Replacements in a minibinder against a nuclear transport factor 2 family protein

The surface covered by the binder lay on a nuclear transport factor 2 family protein from Alphaproteobacteria. It combined the end of a helix, a strand-and-loop patch bearing methionine and isoleucine, and an arginine- and proline-containing stretch near the C-terminus. The binder was a helical protein of 65 residues. All structures and outcomes here were computed, so they are predictions of binding and not measurements.

Target sequence: MPSPSVLAAFVDLVHAGQFVEAYECFYAPSATVRENLEPPRVGLETLIAHERGVLARFKAVRGRAEAVLAAHDQVAINWVFEFDMGAGIVMTLEEMALQTWSGEKIVAERFYYDPAQMRPRGLEA

Starting binder sequence: SRREQAKREAKALISQAEKALEAGDADMIRDVLIAMMELFEENPEVSDEAMDTVIELIRAYEELQ

Folding the sequences together gives this model.
Amino acid sequence: MPSPSVLAAFVDLVHAGQFVEAYECFYAPSATVRENLEPPRVGLETLIAHERGVLARFKAVRGRAEAVLAAHDQVAINWVFEFDMGAGIVMTLEEMALQTWSGEKIVAERFYYDPAQMRPRGLEA
Amino acid sequence: SRREQAKREAKALISQAEKALEAGDADMIRDVLIAMMELFEENPEVSDEAMDTVIELIRAYEELQ
Repeated sequence: MPSPSVLAAFVDLVHAGQFVEAYECFYAPSATVRENLEPPRVGLETLIAHERGVLARFKAVRGRAEAVLAAHDQVAINWVFEFDMGAGIVMTLEEMALQTWSGEKIVAERFYYDPAQMRPRGLEA
Repeated sequence: SRREQAKREAKALISQAEKALEAGDADMIRDVLIAMMELFEENPEVSDEAMDTVIELIRAYEELQ
């Protein structure tokens, strides 16, 4: 079970937009991440490469935790992400993450969300 | 089906996007972006198919401003 301070430090990196650093600091080398029913991504290097690809597609990505619940070796987080696409166009994703921790490292994570949220919206000039 | 019709519309808009990008015409790009966003509001499932095209259109639009 991660300590409250470890969990806060993890969430703080995400709030600061330091997503690659969050992977580097808090995920185990063999960690897996799954989205909905898709096959998992396996291994820290794969997770970071995928994250760099996501960050490269958008002008900016911002995330905030609206709720954090922890029990035993599991943590559940309600995230809200905004993907700034430029030209005043954004995409918003609200999702649940379920994490399994081993000591102070995440070993498995699954995201649950309605994919219908993944659509560009906004005003343009 | 509605899903298949939406997929056909998305492919048509992708084709229109290619023409707008080739022309380098900000008004054409904006018009295609608006049409795509309207399609996605009613048919969220097709946004994934067109996402790379939307990103390319937005980048081109910003560059032309």

The binder met this surface with its second and third helices. Each variant was made by replacing binder residues in the running best, which at first was the starting design.

Phe40Tyr altered a ring in the second helix that lay against the target's Arg119 and Pro120. Predicted binding was essentially unchanged, and Phe40 stayed. Tyrosine kept the same partners, and the binder's Leu33 picked up contact with the target's Ile89. The added hydroxyl apparently offered little beyond the ring.

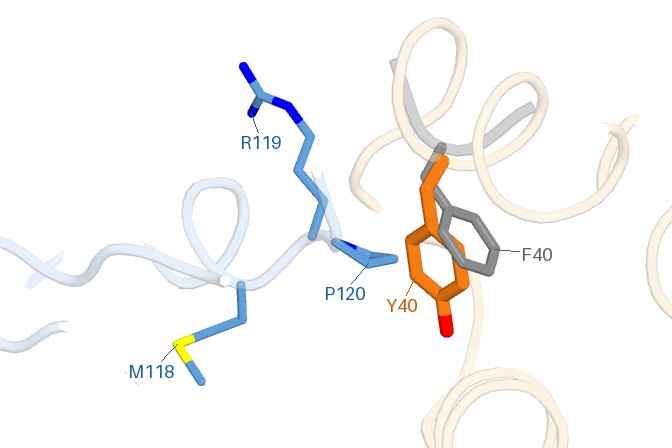
Phe40Tyr beside the target's Met118, Arg119 and Pro120, with the old side chain gray, the new one orange and target residues blue. These views use one predicted model apiece and draw its polar contacts as dashes; a bond that most other predictions lack is treated as absent in the text.

Glu62Tyr replaced a third-helix residue that formed a salt bridge with the target's Lys59, touched Gly86 and Ala87, and hydrogen-bonded to the Ala87 backbone. The variant scored far below the running best and was dropped. It could not be placed reliably on the target, plausibly because a neutral ring cannot reproduce the carboxylate's interactions.

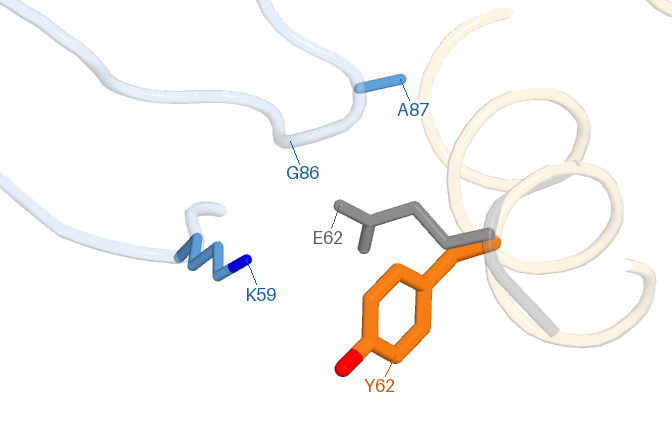
Glu62Tyr, overlaid on the earlier design's pose, with the target's Lys59, Gly86 and Ala87.

Glu49Met changed a third-helix position with no persistent target contact. The modelled interaction got stronger, and this variant became the running best. Methionine had no steady partner on the target either, so the contacts did not explain the gain.

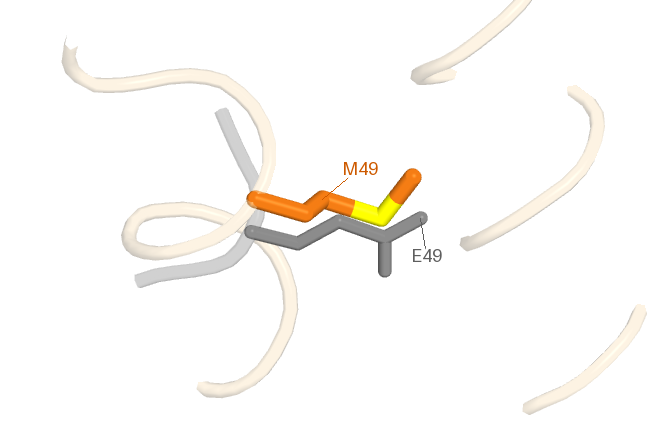
Glu49Met, with no target residue close enough to be drawn.

Pro44Glu/Ser47Ala changed the start of the third helix. Pro44 had rested on the target's Ala116, while Ser47 had touched Arg119 and hydrogen-bonded to the Met118 backbone. The pair brought a large predicted loss and was discarded. Glu44 still met the target's Ala116, but Ala47 only grazed Met118. Losing serine's contacts may have mattered, though this variant could not separate the two replacements.

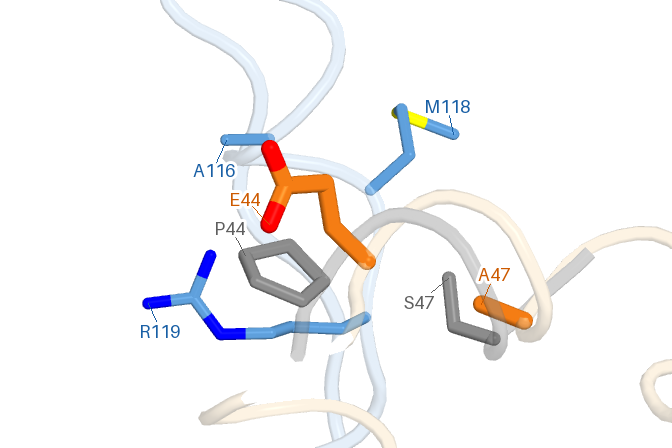
Pro44Glu/Ser47Ala near the target's Ala116, Met118 and Arg119.

Ser47Gln/Met51Arg replaced the same serine along with Met51, a turn further on, which had nestled against the target's Met91 and Pro120. Binding was predicted to be severely impaired, and neither was kept. No dependable binding arrangement emerged. Arginine may have put a charge into a nonpolar patch, or glutamine may have been too long for its site.

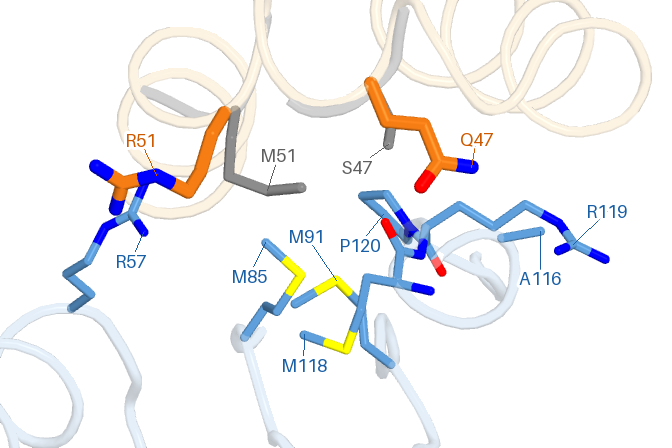
Ser47Gln/Met51Arg, overlaid on the earlier design's pose, with target residues including Met91, Met118, Arg119 and Pro120.

Leu33Met/Glu41Arg lay in the second helix, where Leu33 had brushed the target's Ile89 and Glu41 had formed salt bridges with Arg119 and Arg121. The modelled interaction got much weaker, so the pair was set aside. Met33 reached the target's Leu123, while Arg41 hardly met Arg119 and the salt bridges were gone. Repulsion between arginines was a likely cause, although neither replacement was tested alone.

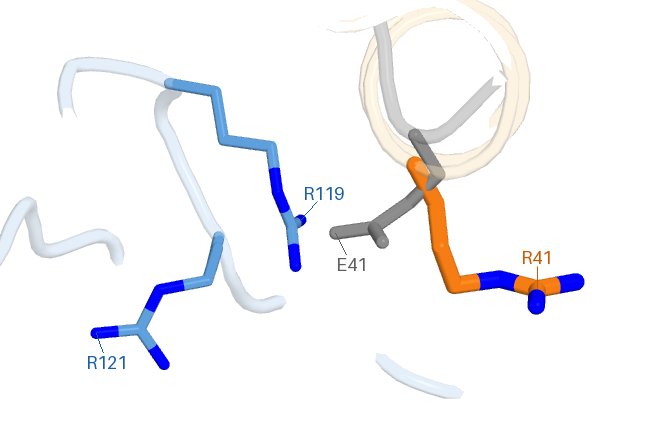
Glu41Arg with the target's Arg119 and Arg121.

Met51Leu returned to the methionine lying against the target's Met91 and Pro120. It scored below the running best, and methionine stayed. Leucine kept both partners, so the contacts gave no clear reason. Its shorter, branched chain may have fitted the space less well.

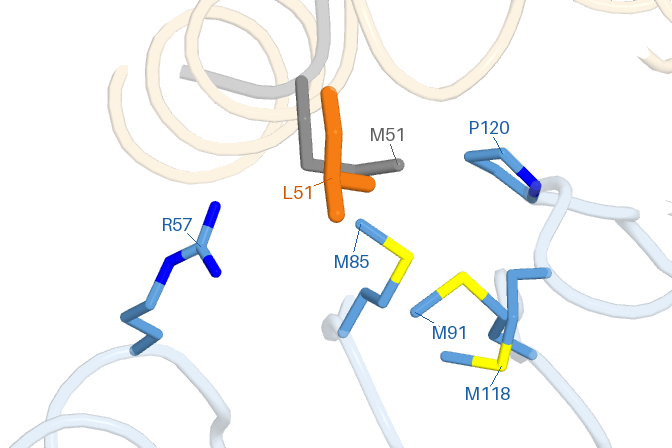
Met51Leu among the target's Arg57, Met85, Met91, Met118 and Pro120.

Glu62Val put a small nonpolar residue in place of the glutamate that engaged the target's Lys59, Gly86 and Ala87. The predicted loss was large, and the variant was dropped. Its placement on the target was uncertain. Since both tyrosine and valine had fared poorly, the missing carboxylate seemed a better explanation than size.

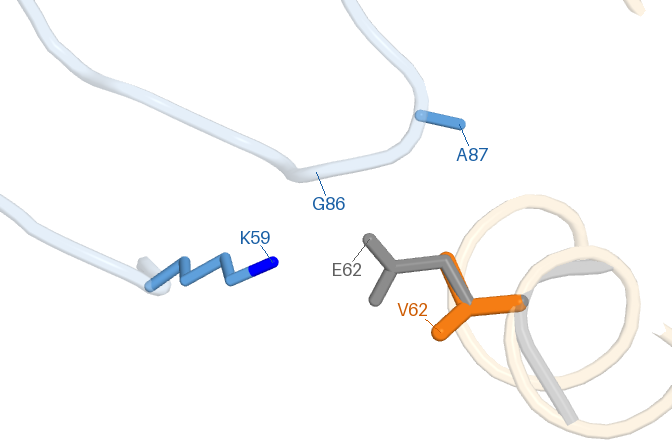
Glu62Val, overlaid on the earlier design's pose, with the target's Lys59, Gly86 and Ala87.

Arg30Tyr changed a second-helix residue that only skimmed the target's Leu123 and Ala125. This variant scored far below the running best and was not kept. No trustworthy complex was obtained, and such light original contacts did not account for an effect this large.

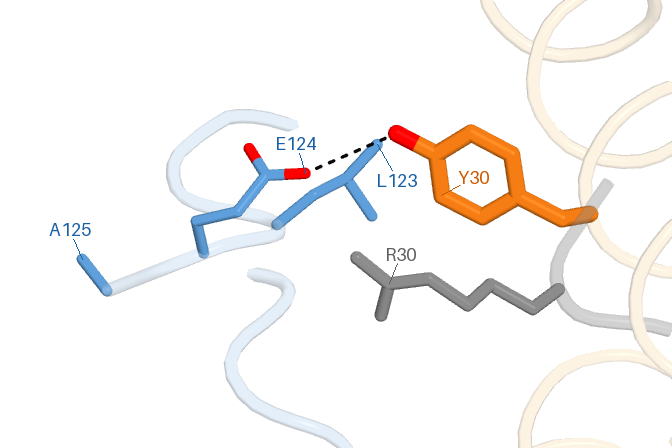
Arg30Tyr near the target's Leu123, Glu124 and Ala125.

Met37Leu/Ser47Val involved both interface helices. Met37 had touched the target's Ile89 and the stretch from Pro120 to Leu123, and Ser47 had touched Arg119 and bonded to the Met118 backbone. Together they were predicted to improve binding, and both joined Met49 in the running best. Leu37 kept the target's Ile89, Pro120 and Arg121, while Val47 gave up the hydrogen bond and lay against Arg119 and Pro120. The binder's Leu33 also settled against the target's Ile89. Better nonpolar packing around the target's Pro120 was a plausible reason, but neither replacement could be credited separately.

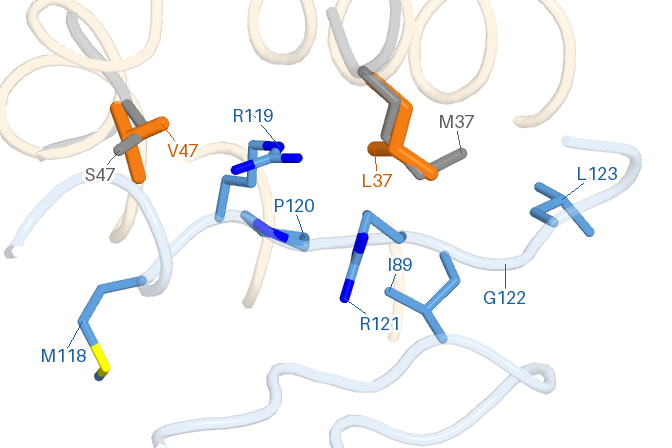
Met37Leu/Ser47Val with the target's Ile89 and the stretch from Met118 to Leu123.

Ile34Lys altered a second-helix contact with the target's Leu123. Predicted binding held about level, and Ile34 was retained. Lysine still touched the target's Leu123, perhaps through its hydrocarbon stem, though the binder's Leu33 lost that contact.

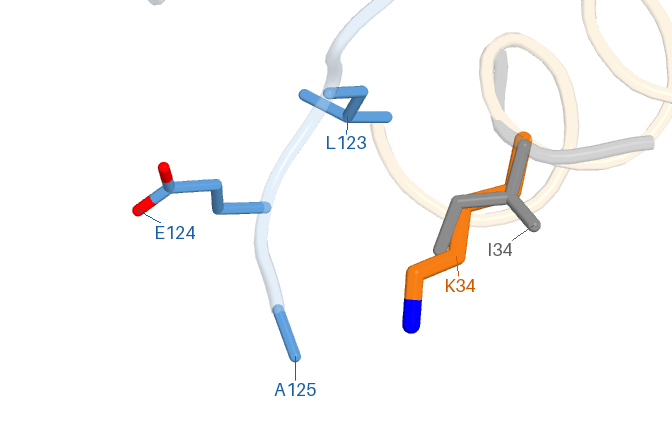
Ile34Lys beside the target's Leu123, Glu124 and Ala125.

Arg3Glu reversed a charge in the first helix, at a residue with no steady target partner. It made no appreciable difference to the modelled interaction and was not adopted. Glutamate likewise stayed off the target. The binder's Ile34 lost contact with the target's Leu123, and its Glu62 no longer packed against Ala87, at no evident cost.

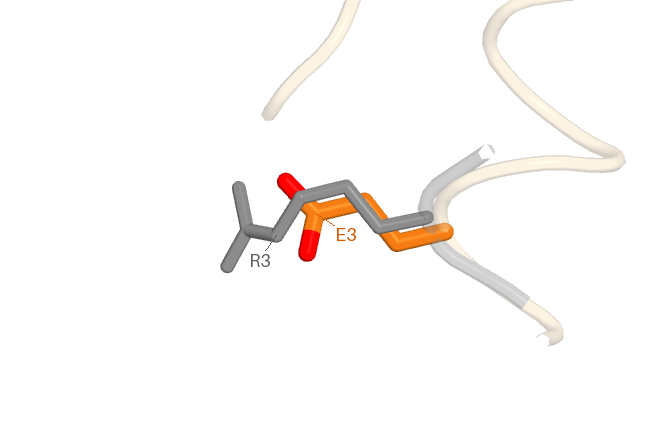
Arg3Glu, with no target residue within drawing range.

Pro44Glu, now on its own, replaced the proline resting on the target's Ala116. The modelled interaction got weaker, and proline stayed. Glu44 kept that contact, but the binder lost its Glu41 salt bridge to the target's Arg119 and its Leu33 contact with Leu123. Proline's rigidity may have helped position the helices. The loss was smaller than with Pro44Glu/Ser47Ala, hinting that alanine had added to that one, although the running best had since changed.

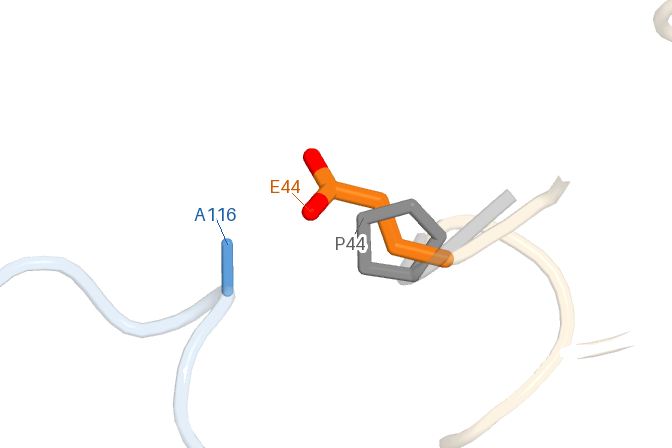
Pro44Glu next to the target's Ala116.

Ala12Arg enlarged a first-helix residue that had no lasting contact with the target. The variant scored about even with the running best and was not carried forward. Arginine found no partner either, consistent with a position outside the interface.

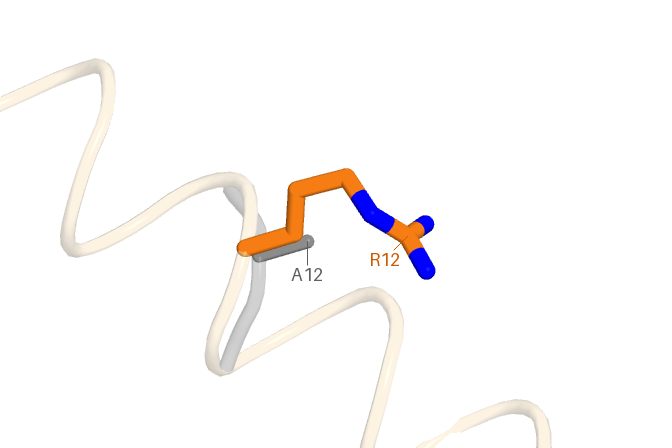
Ala12Arg, with no target residue near enough to show.

Leu37Glu introduced an acid where leucine had lain against the target's Ile89, Pro120 and Arg121. The result was a predicted loss, so leucine remained. Glutamate touched the target's Arg121 and hydrogen-bonded to the backbone of Gly122 and Leu123, but left Ile89 and Pro120. The binder's Leu33 also came away from the target's Ile89. The new polar bonds apparently did not repay the lost nonpolar packing.

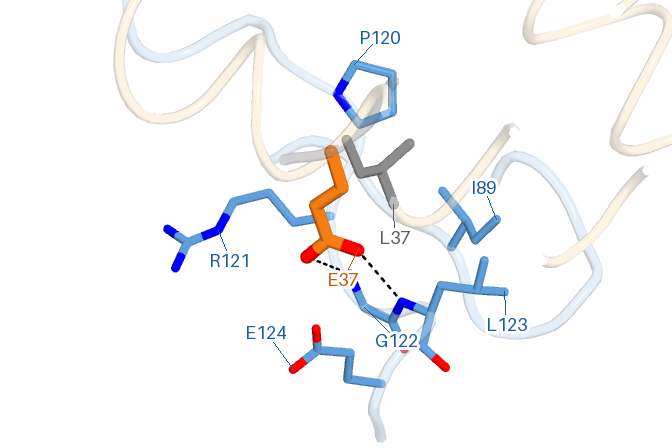
Leu37Glu with the target's Ile89 and the stretch from Pro120 to Glu124.

Asp48Pro changed a third-helix residue with no regular target contact. It was predicted to impair binding and was discarded. Proline gained no partner, and the binder's Leu33 and Ile34 both lost the target's Leu123. Lacking a backbone amide hydrogen, proline may have distorted the helix and shifted the interface.

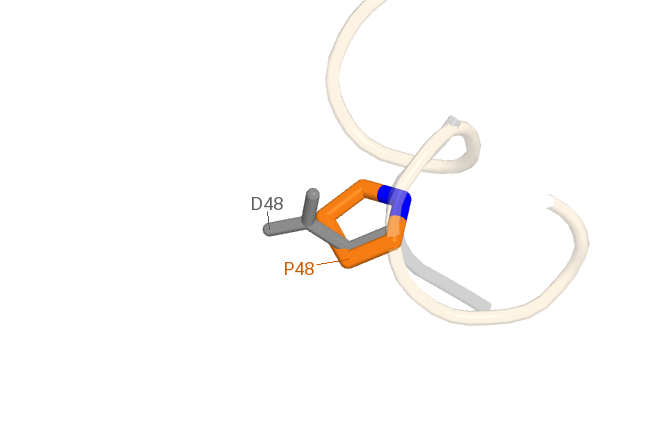
Asp48Pro, with no target residue close enough to appear.

Leu37Arg placed a positive charge at the leucine that touched the target's Ile89, Pro120 and Arg121. The modelled interaction got far weaker, and the variant was dropped. It had no well-defined position on the target. Both charges probably suited this nonpolar site poorly, and repulsion from the target's Arg121 could explain why arginine cost more than glutamate.

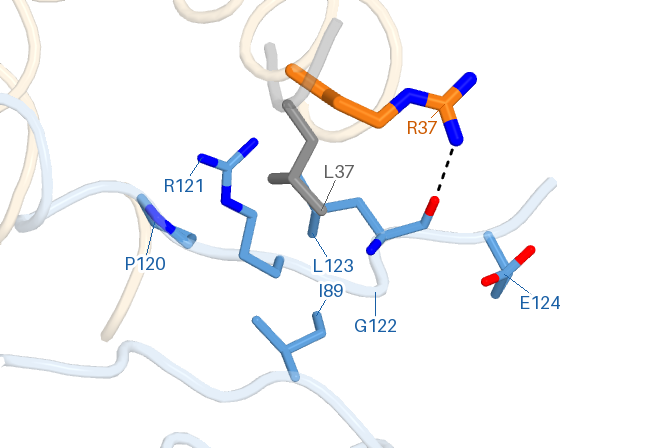
Leu37Arg with the target's Ile89 and residues Pro120 through Glu124.

Glu41Gly/Ile58Phe replaced the glutamate salt-bridged to the target's Arg119 and a third-helix isoleucine seated against Met85, Gly86 and Ile89. The pair scored far below the running best and was not kept. The complex could not be modelled with confidence. Glycine removed a charge partner and may have loosened the helix, while phenylalanine may have crowded its site. Their shares were unresolved.

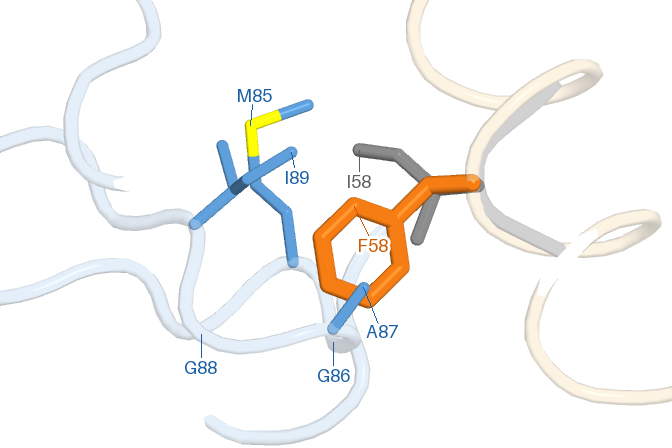
Ile58Phe, overlaid on the earlier design's pose, with the target's Met85 through Ile89.

The overall best carried Met37Leu/Ser47Val/Glu49Met. Its predicted binding was far stronger than that of the starting design, and its interface was modelled with confidence.

Final binder sequence: SRREQAKREAKALISQAEKALEAGDADMIRDVLIAMLELFEENPEVVDMAMDTVIELIRAYEELQ

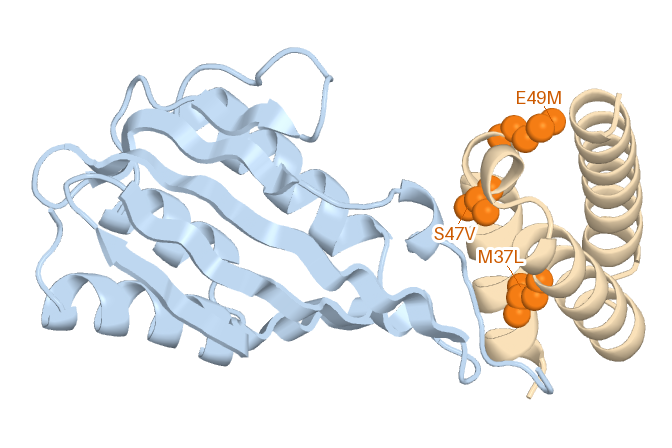
The whole final complex, with the target pale blue, the binder pale orange and side chains that differ from the start as orange spheres.

For this target, the predictions favored a nonpolar center bordered by acidic side chains. The binder's Leu37, Phe40, Val47, Met51 and Val54 surrounded the target's Pro120, while its Leu33 and Ile58 helped cover the target's Ile89. Methionine was preferred to leucine at binder position 51, either phenylalanine or tyrosine served at 40, and proline was preferred to glutamate at 44. Leu37 and Val47 were favored as a pair, and Met49 for reasons the contacts did not reveal.

At the border, the predictions favored the binder's Glu62 opposite the target's Lys59 and, on evidence from paired replacements, its Glu41 opposite Arg119. The binder's Asp52 also paired with the target's Arg57 but was never varied. The predictions disfavored a charge at binder position 37, loss of the acid at 62, proline at 48, tyrosine at 30 and, less certainly, arginine at 41 or 51. Binder positions 3, 12 and 34 tolerated the charged residues tried, without a predicted gain.